Researcher: The target is a DUF2769 domain-containing protein from Methanobacterium: MMKFEDLKNELNKMSSSDKDKFIAELRNDCICHECPTYNNCTRKSKELLFCILGKSNCPMDERACLCPRDCSVHQKYDMKLSFYCSRGKETERRAELYTINI

The starting nanobody, numbered sequentially along its chain, is: QVQLVETGGGLVQPGGSLRLSCTASGYGVSDSRMNWVRQAPGKGLEWLSGISAERGFTYYVDSVKGRFTISRDNAKNTLYLQMNSLQPDDTAVYFCARDNYESESDGIDYYWGQGTQVTVSS

In silico complex, binder last:
């Protein structure tokens, strides 16, 4: 299991082309389209991997989040947060863990 | 055309149980996300539970988690909601709802059933 910090460091080293290939492969493992929060806007734009790519510009109504419970990408990279589709990607929000005592 | 028919509602005492069924036609219950939504008297619609299309992941709002169980039977083309430990504030019309992926709406939109009344009263 790769820690998220290791993933972040590897992504920062990759060329644009290598990132594109890496993202394309991860989309195959992504289950965001199975989430109860996923809607027709995100479906039409085929958005996935919010945890890495960032929050959607679509209007989002947070119903439930599958990421900590069911997502293999979340588990594989030891991610800690939830609701990426509506709140933002792990890298932007990871500082929340360092400033939050609960 | 998609049609959804709910059955299994009725009058039950507090602490009781009911099982709702929703028989689908036109499309399979596993072809899209399926949902249970309720509307209490004088209130708006409340999404309760869903089951995802591909992998069958189940989801619940906190107020029903542990008491309600969503399931489906693909052979019978039927969605279920097992409701246990019912309380008076569970009184509502319960709707089976299939996500409408072809809607022009950007949000979540449904094909709706007609609903079945659940009344929890002493």
């Amino acid at each position: 299991m790769m820690k998220f910090e290791d993933l972040k460091n590897e992504l920062n080293k990759m060329s644009s082309s290598d990132k594109d290939k890496f993202i394309a492969e991860l989309r195959n493992d992504c289950i965001c389209h199975e989430c109860p929060t996923y809607n027709n806007c995100t479906r039409k734009s085929k958005e996935l991997l919010f945890c890495i790519l960032g929050k959607s510009n679509c209007p989002m109504d947070e119903r439930a989040c599958l990421c900590p419970r069911d997502c293999s990408v979340h588990q594989k990279y030891d991610m800690k947060l939830s609701f990426y589709c509506s709140r933002g990607k792990e890298t932007e929000r990871r500082a929340e863990l360092y400033t939050i005592n609960i | 055309q998609v049609q959804l028919v709910e059955t299994g509602g009725g009058l039950v005492q507090p602490g009781g149980s009911l099982r709702l069924s929703c028989t689908a036609s036109g499309y399979g219950v596993s072809d899209s996300r399926m949902n249970w939504v309720r509307q209490a008297p004088g209130k708006g619609l409340e999404w309760l539970s869903g089951i995802s299309a591909e992998r069958g992941f189940t989801y619940y709002v906190d107020s029903v988690k542990g008491r309600f169980t969503i399931s489906r039977d693909n052979a019978k083309n039927t969605l279920y909601l097992q409701m246990n430990s019912l309380q008076p504030d569970d009184t509502a019309v319960y709707f089976c709802a299939r996500d409408n992926y072809e809607s022009e709406s950007d949000g979540i939109d449904y094909y709706w059933g007609q609903g079945t009344q659940v009344t929890v009263s002493s």

Modeller: Every structure and outcome here reflects a computed view of the interface, not a laboratory measurement.

Researcher: Could S52D/Y101Q in the binder weaken the interaction?

Modeller: Yes, it is predicted to, so the starting design remains the baseline. Ser52 in CDR2 hydrogen-bonds to target Glu34, whereas Asp52 finds no stable partner, plausibly because the carboxylates repel. In CDR3, Gln101 rests against target Arg43 as the tyrosine does.

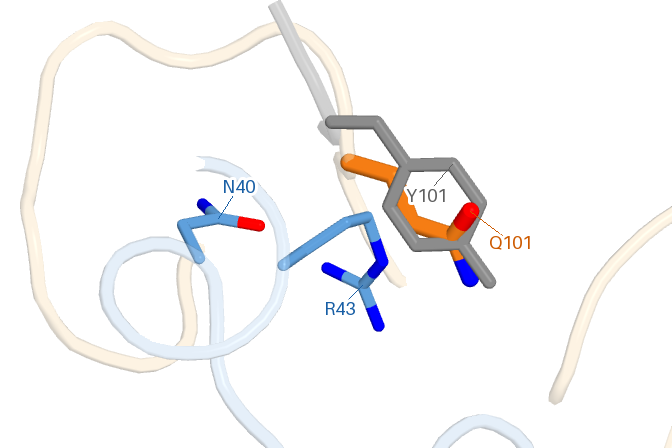
Y101Q beside target Asn40 and Arg43, with the old side chain gray, the new one orange and target residues blue. Only one of the repeated predictions is pictured each time, with dashes for its possible hydrogen bonds; only those that persist from model to model count as bonds in the text.

Researcher: True or false: the F57S/D109N mutant and the baseline bind about equally?

Modeller: True, as modelled, and the baseline stays. Ser57 gives up the CDR2 ring's contacts with target Ile31, Glu34 and Asp70, while CDR3 position 109 only grazes target Asn40 either way. The contacts don't explain why losing the ring costs so little.

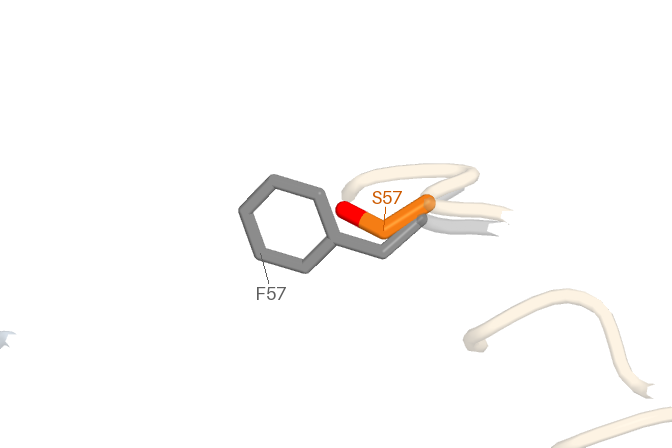
F57S, with the old binder overlaid on the new pose.

Researcher: Is Y101E/I108D worth synthesizing for tighter binding?

Modeller: No, predicted binding is worse. Glu101 still lies against target Arg43. In CDR3, Asp108 trades isoleucine's packing against target Asn39 and Arg63 for a salt bridge to that arginine, but also sits near target Asp61. Repulsion and lost packing may outweigh the bridge.

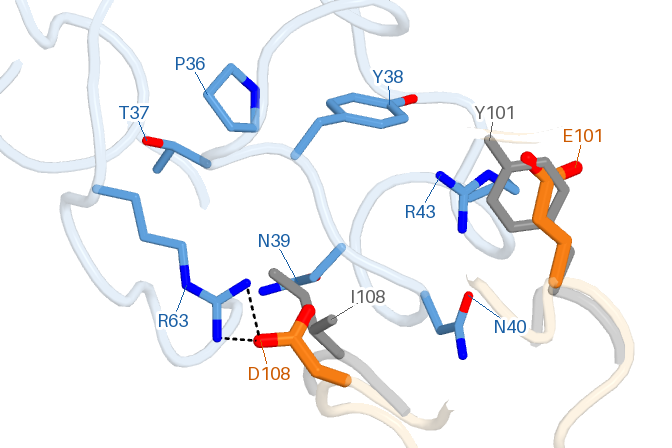
Y101E/I108D with target Asn39, Arg43 and Arg63.

Researcher: Could Y59F/G107Y weaken the interaction?

Modeller: Unlikely; it is predicted to strengthen it, and this mutant becomes the baseline. Phe59 in CDR2 loses the hydroxyl's bond to the target Glu34 backbone, but keeps touching Pro36, Ala64 and Leu66 and adds Arg69. Tyr107 in CDR3 gives up some backbone bonding to target Asn40 and reaches target Pro59. Added packing at either site could explain the gain.

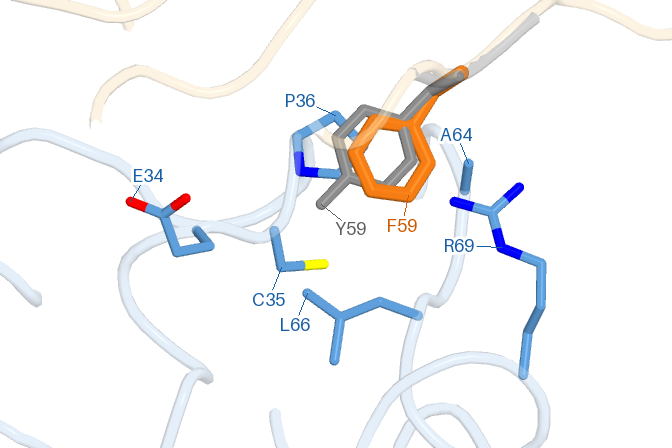
Y59F among target Glu34, Pro36, Ala64, Leu66 and Arg69.

Researcher: True or false: Y101F/Y110Q binds about as well as this new baseline?

Modeller: False; it is expected to bind worse. Phe101 keeps its contact with target Arg43 and adds Asn39 and Asn40. But Tyr110 in CDR3 hydrogen-bonds to target Arg63, which the shorter Gln110 hardly reaches. That loss may dominate, despite a new salt bridge from binder Asp99 to the same arginine.

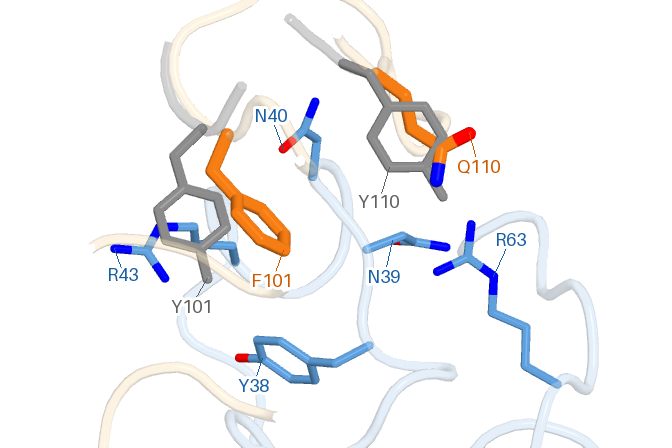
Y101F/Y110Q with target Asn39, Asn40, Arg43 and Arg63.

Researcher: Is A53P/I108N worth making for higher affinity?

Modeller: No, computed binding is weaker. Position 53 in CDR2 only brushes target Glu34 with either residue. Asn108 keeps touching target Asn39 but loses Arg63, which seems the likelier cause, though proline could also constrain CDR2.

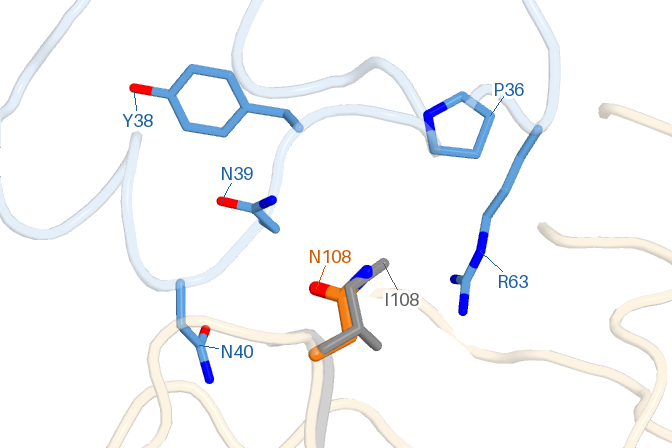
I108N near target Pro36, Asn39 and Arg63.

Researcher: Could D106Q/Y107K weaken the interaction?

Modeller: Unlikely; predicted binding stays similar, so the baseline holds. Gln106 in CDR3 loses aspartate's salt bridge to target Lys44, yet keeps the backbone bonds to Asn40 and Cys41 and the packing against Cys41 and Pro59. Lys107 makes the same contacts as tyrosine. Backbone pairing seems to matter more here than charge.

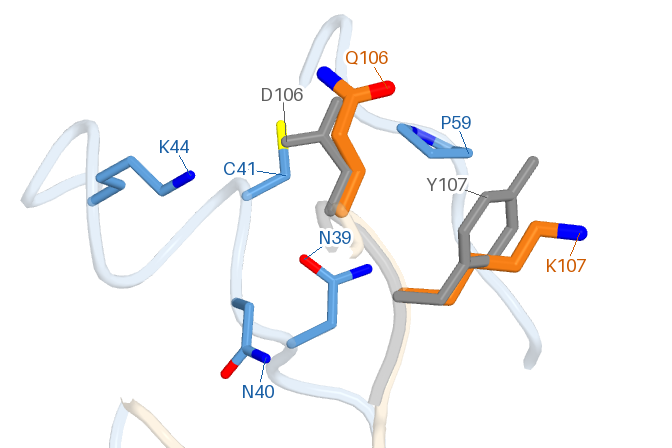
D106Q/Y107K with target Asn40, Cys41, Lys44 and Pro59.

Researcher: True or false: A53V/S105Y and the baseline bind about equally?

Modeller: True, by prediction, and neither replacement is kept. Before and after, binder position 53 merely skims target Glu34, and CDR3 position 105 skims target Asn40 and Lys44. The extra bulk apparently finds little to engage.

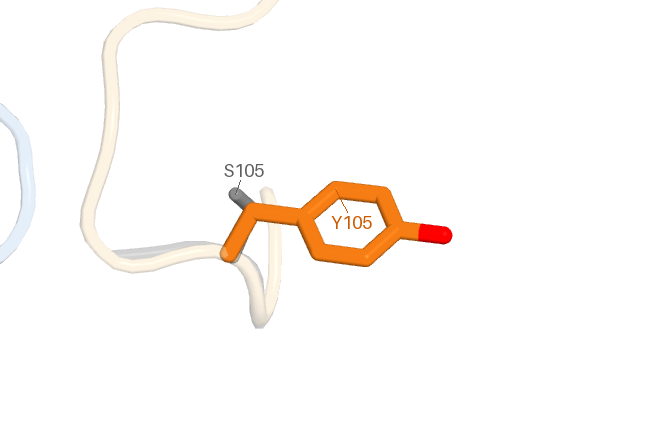
The binder's S105Y replacement in close-up.

Researcher: Is F59M/N100Q worth synthesizing for tighter binding?

Modeller: Probably not; modelled binding looks unchanged. Flexible, nonpolar Met59 covers target Pro36, Ala64 and Leu66 as phenylalanine does, exchanging Arg69 for Cys65, so a ring seems unnecessary. CDR3 position 100 bonds to target Asn40 through its backbone with either side chain.

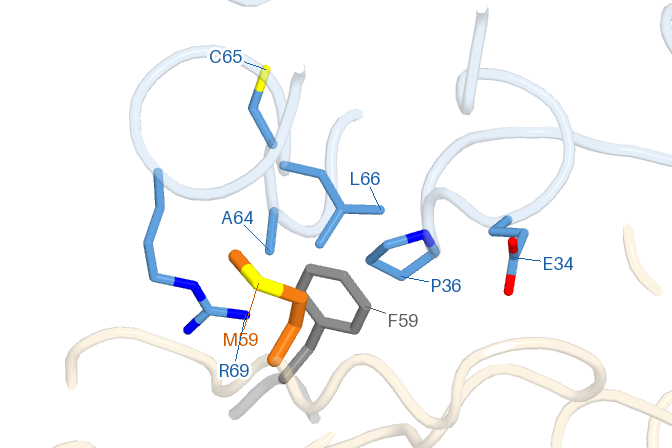
F59M among target Pro36, Ala64, Cys65, Leu66 and Arg69.

Researcher: Could F57D/S103P weaken the interaction?

Modeller: Yes, the predicted loss is large, and the pose shifts. Pro103 in CDR3 preserves serine's backbone bond to target Lys44, but Asp57 loses the ring's contacts with target Ile31, Glu34 and Asp70. Since serine is tolerated at 57, the likelier problem is negative charge near those acids, though proline's rigidity may contribute.

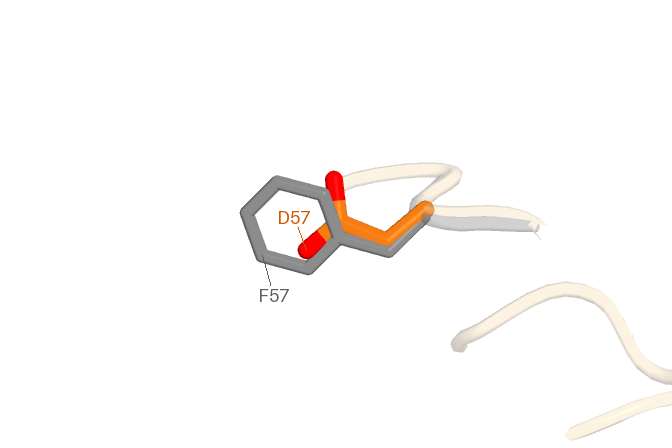
F57D, with the old binder superimposed on the new pose.

Researcher: True or false: F59W/Y110W binds about as well as the baseline?

Modeller: False; it is predicted to bind far worse. Trp59 keeps target Pro36 and Ala64 but loses Leu66 and Arg69. Trp110 leans on target Arg63 without tyrosine's hydrogen bond. Binder Asp106 also loses its backbone bond to target Cys41, suggesting that the bulkier rings disturb the wider fit.

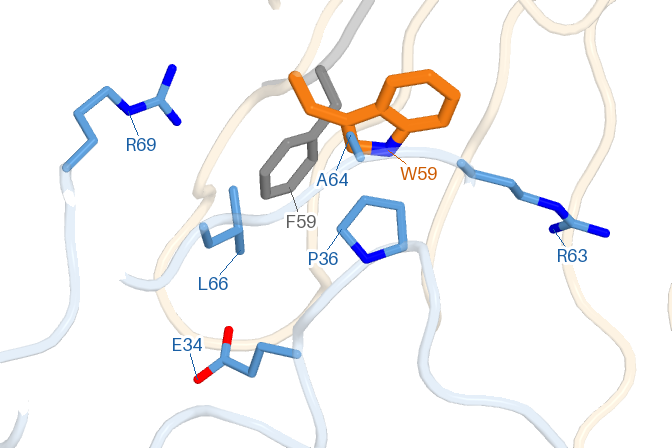
F59W with target Pro36, Ala64, Leu66 and Arg69.

Researcher: Is R55Y/F57K worth making if I want tighter binding?

Modeller: No, it is expected to bind worse. Arg55 in CDR2 lies against target Glu34 and bonds to it through the backbone; Tyr55 holds no lasting contact. Lys57 retains only a faint touch on target Ile31. Together they may loosen CDR2's hold around target Glu34.

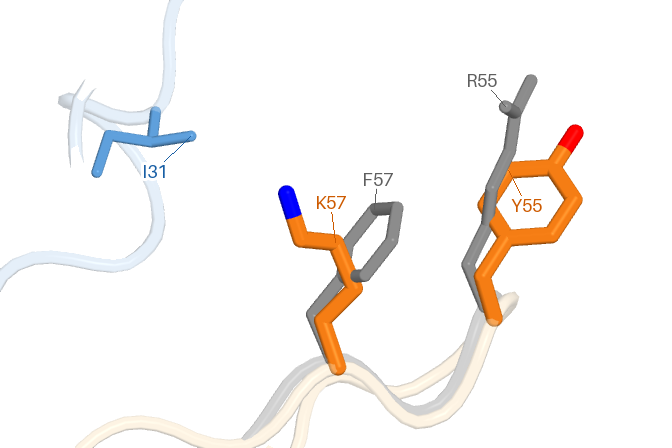
R55Y/F57K near target Ile31, with the old binder overlaid on the new pose.

Researcher: Could F59K/I108Q weaken the interaction?

Modeller: Unlikely; predicted binding improves, and both replacements enter the baseline. Lysine's long hydrocarbon stem preserves packing against target Pro36, Ala64 and Leu66. It loses Arg69 but adds a hydrogen bond to the Cys65 backbone and a salt bridge to Asp70. Gln108 keeps isoleucine's contacts with target Asn39 and Arg63 while bonding to the backbone of Pro36 and Thr37. Both add polar bonds while retaining packing, so either could be responsible.

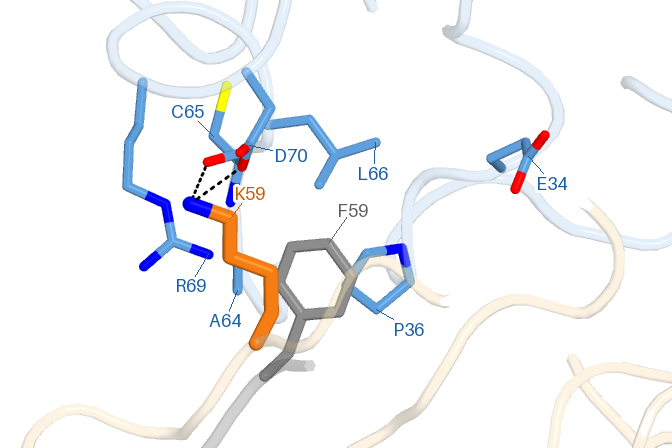
F59K among target Pro36, Ala64, Cys65, Leu66 and Asp70.

Researcher: True or false: D106P/Q108N and the updated baseline bind about equally?

Modeller: False; the mutant is modelled as weaker. Pro106, which lacks a backbone NH, keeps the bond to target Cys41 but loses the one to Asn40, along with aspartate's packing. Asn108, a methylene shorter than glutamine, touches only target Asn39, apparently falling short of Pro36, Thr37 and Arg63.

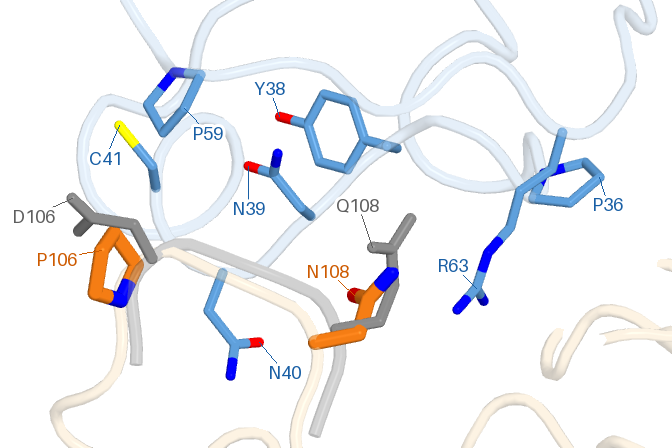
D106P/Q108N with target Pro36, Asn39, Asn40, Cys41 and Arg63.

Researcher: Is K59D/D106H worth synthesizing for higher affinity?

Modeller: No, predicted affinity drops. Asp59 forms a salt bridge with target Arg69 but gives up lysine's bonds to Cys65 and Asp70. His106 holds target Cys41 while losing Asn40 and Pro59. The new bridge seems insufficient to cover these losses.

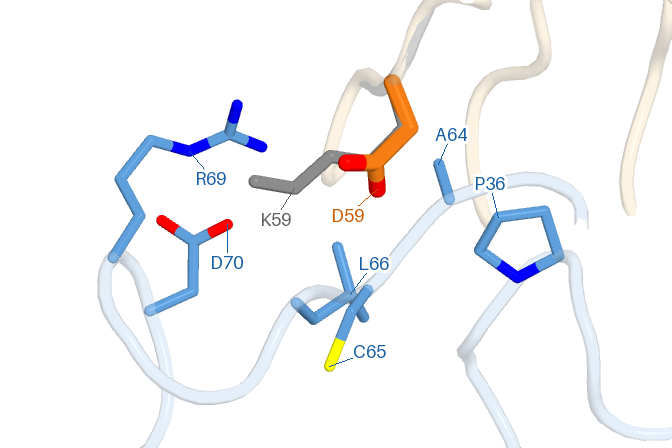
K59D near target Cys65, Arg69 and Asp70.

Researcher: Could S52K/K59L weaken the interaction?

Modeller: Yes, severely, according to the prediction. No reliable pose emerges, so the new contacts are unknown. Lysine may be too large where Ser52 meets target Glu34, and leucine cannot reproduce Lys59's polar bonds to target Cys65 and Asp70.

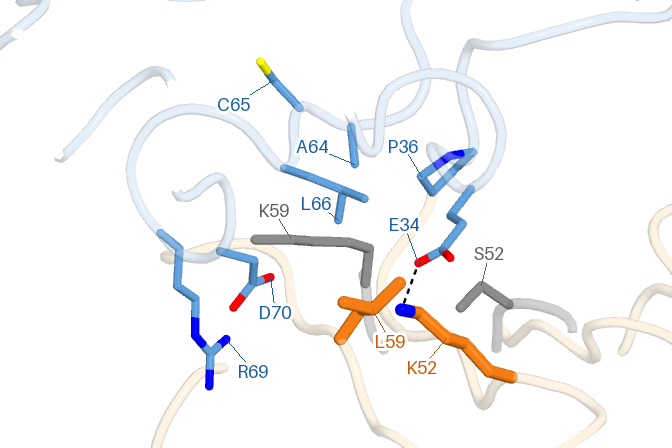
S52K/K59L with target Glu34, Cys65 and Asp70.

Researcher: True or false: S103N/D106S binds about as well as the baseline?

Modeller: False; computed binding is much weaker. Asn103 gains a backbone bond to target Asn40, which Ser103 only grazes. However, Ser106 loses aspartate's hold on target Asn40, Cys41 and Pro59, and binder Tyr107 and Gln108 lose bonds too. The side chain at 106 may help seat this whole stretch of CDR3.

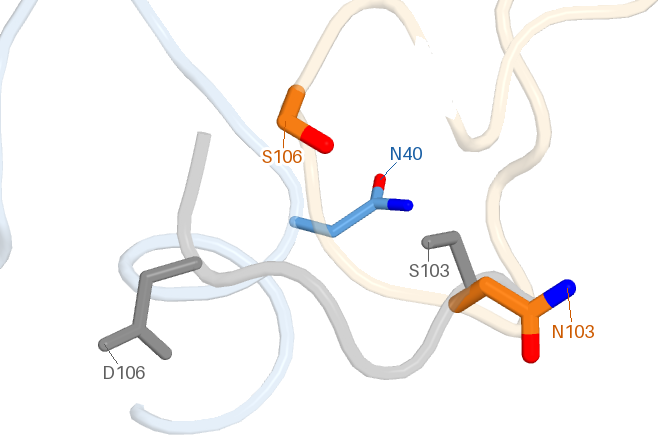
S103N/D106S near target Asn40, with the old binder superimposed on the new pose.

Researcher: Is R33S/D109R worth making for tighter binding?

Modeller: No, it is predicted to bind far worse, with no dependable pose. Arg33 in CDR1 rests on target Pro36 and hydrogen-bonds to the backbone of Cys35 and Tyr38, a reach serine probably cannot match. Asp109 hardly meets the target, but reversing its charge could also disrupt the interface.

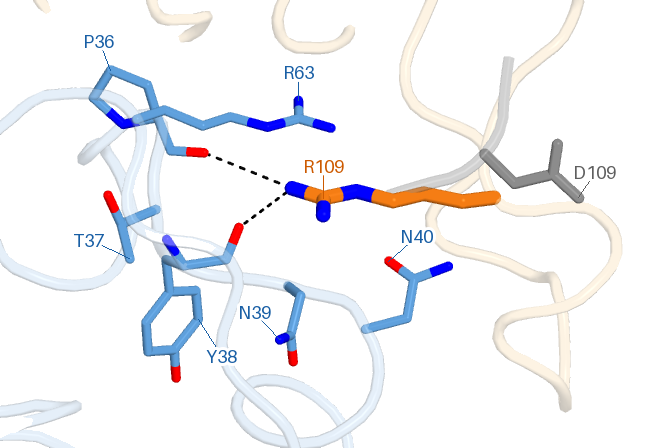
D109R near target Tyr38, Asn39, Asn40 and Arg63.

Researcher: Which design comes out best overall?

Modeller: The one carrying Y59K/G107Y/I108Q, predicted to bind better than the start, with moderate confidence in its interface: QVQLVETGGGLVQPGGSLRLSCTASGYGVSDSRMNWVRQAPGKGLEWLSGISAERGFTKYVDSVKGRFTISRDNAKNTLYLQMNSLQPDDTAVYFCARDNYESESDYQDYYWGQGTQVTVSS

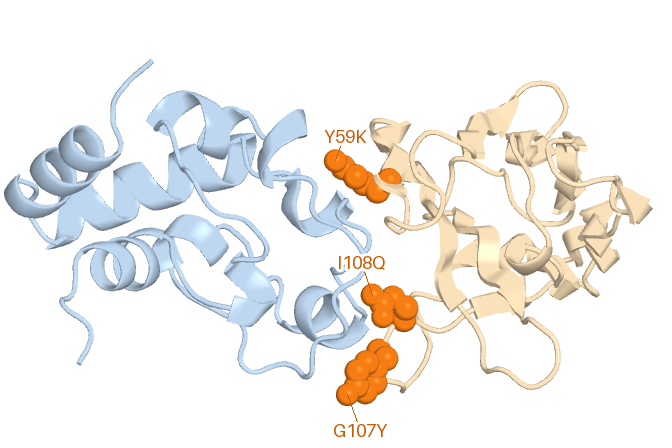
The final complex, with the target pale blue, the binder pale orange and side chains that differ from the start as orange spheres.

Researcher: What does this target want from a binder?

Modeller: The replacements come in pairs, so individual preferences are inferred. The predictions favor side chains that pack and form polar bonds together. At binder position 59, that means lysine, lying across target Pro36, Ala64 and Leu66 and reaching Asp70, with phenylalanine or methionine also workable. At 108 it means glutamine, long enough to touch target Arg63 and bond to the Pro36 and Thr37 backbone.

They also favor aspartate or glutamine at 106, preserving backbone pairing with target Asn40 and Cys41, and tyrosine or lysine at 107 against target Pro59. They support keeping binder Arg33 for the target backbone, Ser52 and Arg55 for target Glu34, and Tyr110 for target Arg63. Tyr101 is the cautious choice, though its contacts don't show why.

They disfavor mutants with charge at binder positions 52 or 57, tryptophan at 59 or 110, aspartate or leucine at 59, aspartate or asparagine at 108, and proline, histidine or serine at 106. In these models, a new salt bridge seldom makes up for lost packing and hydrogen bonds.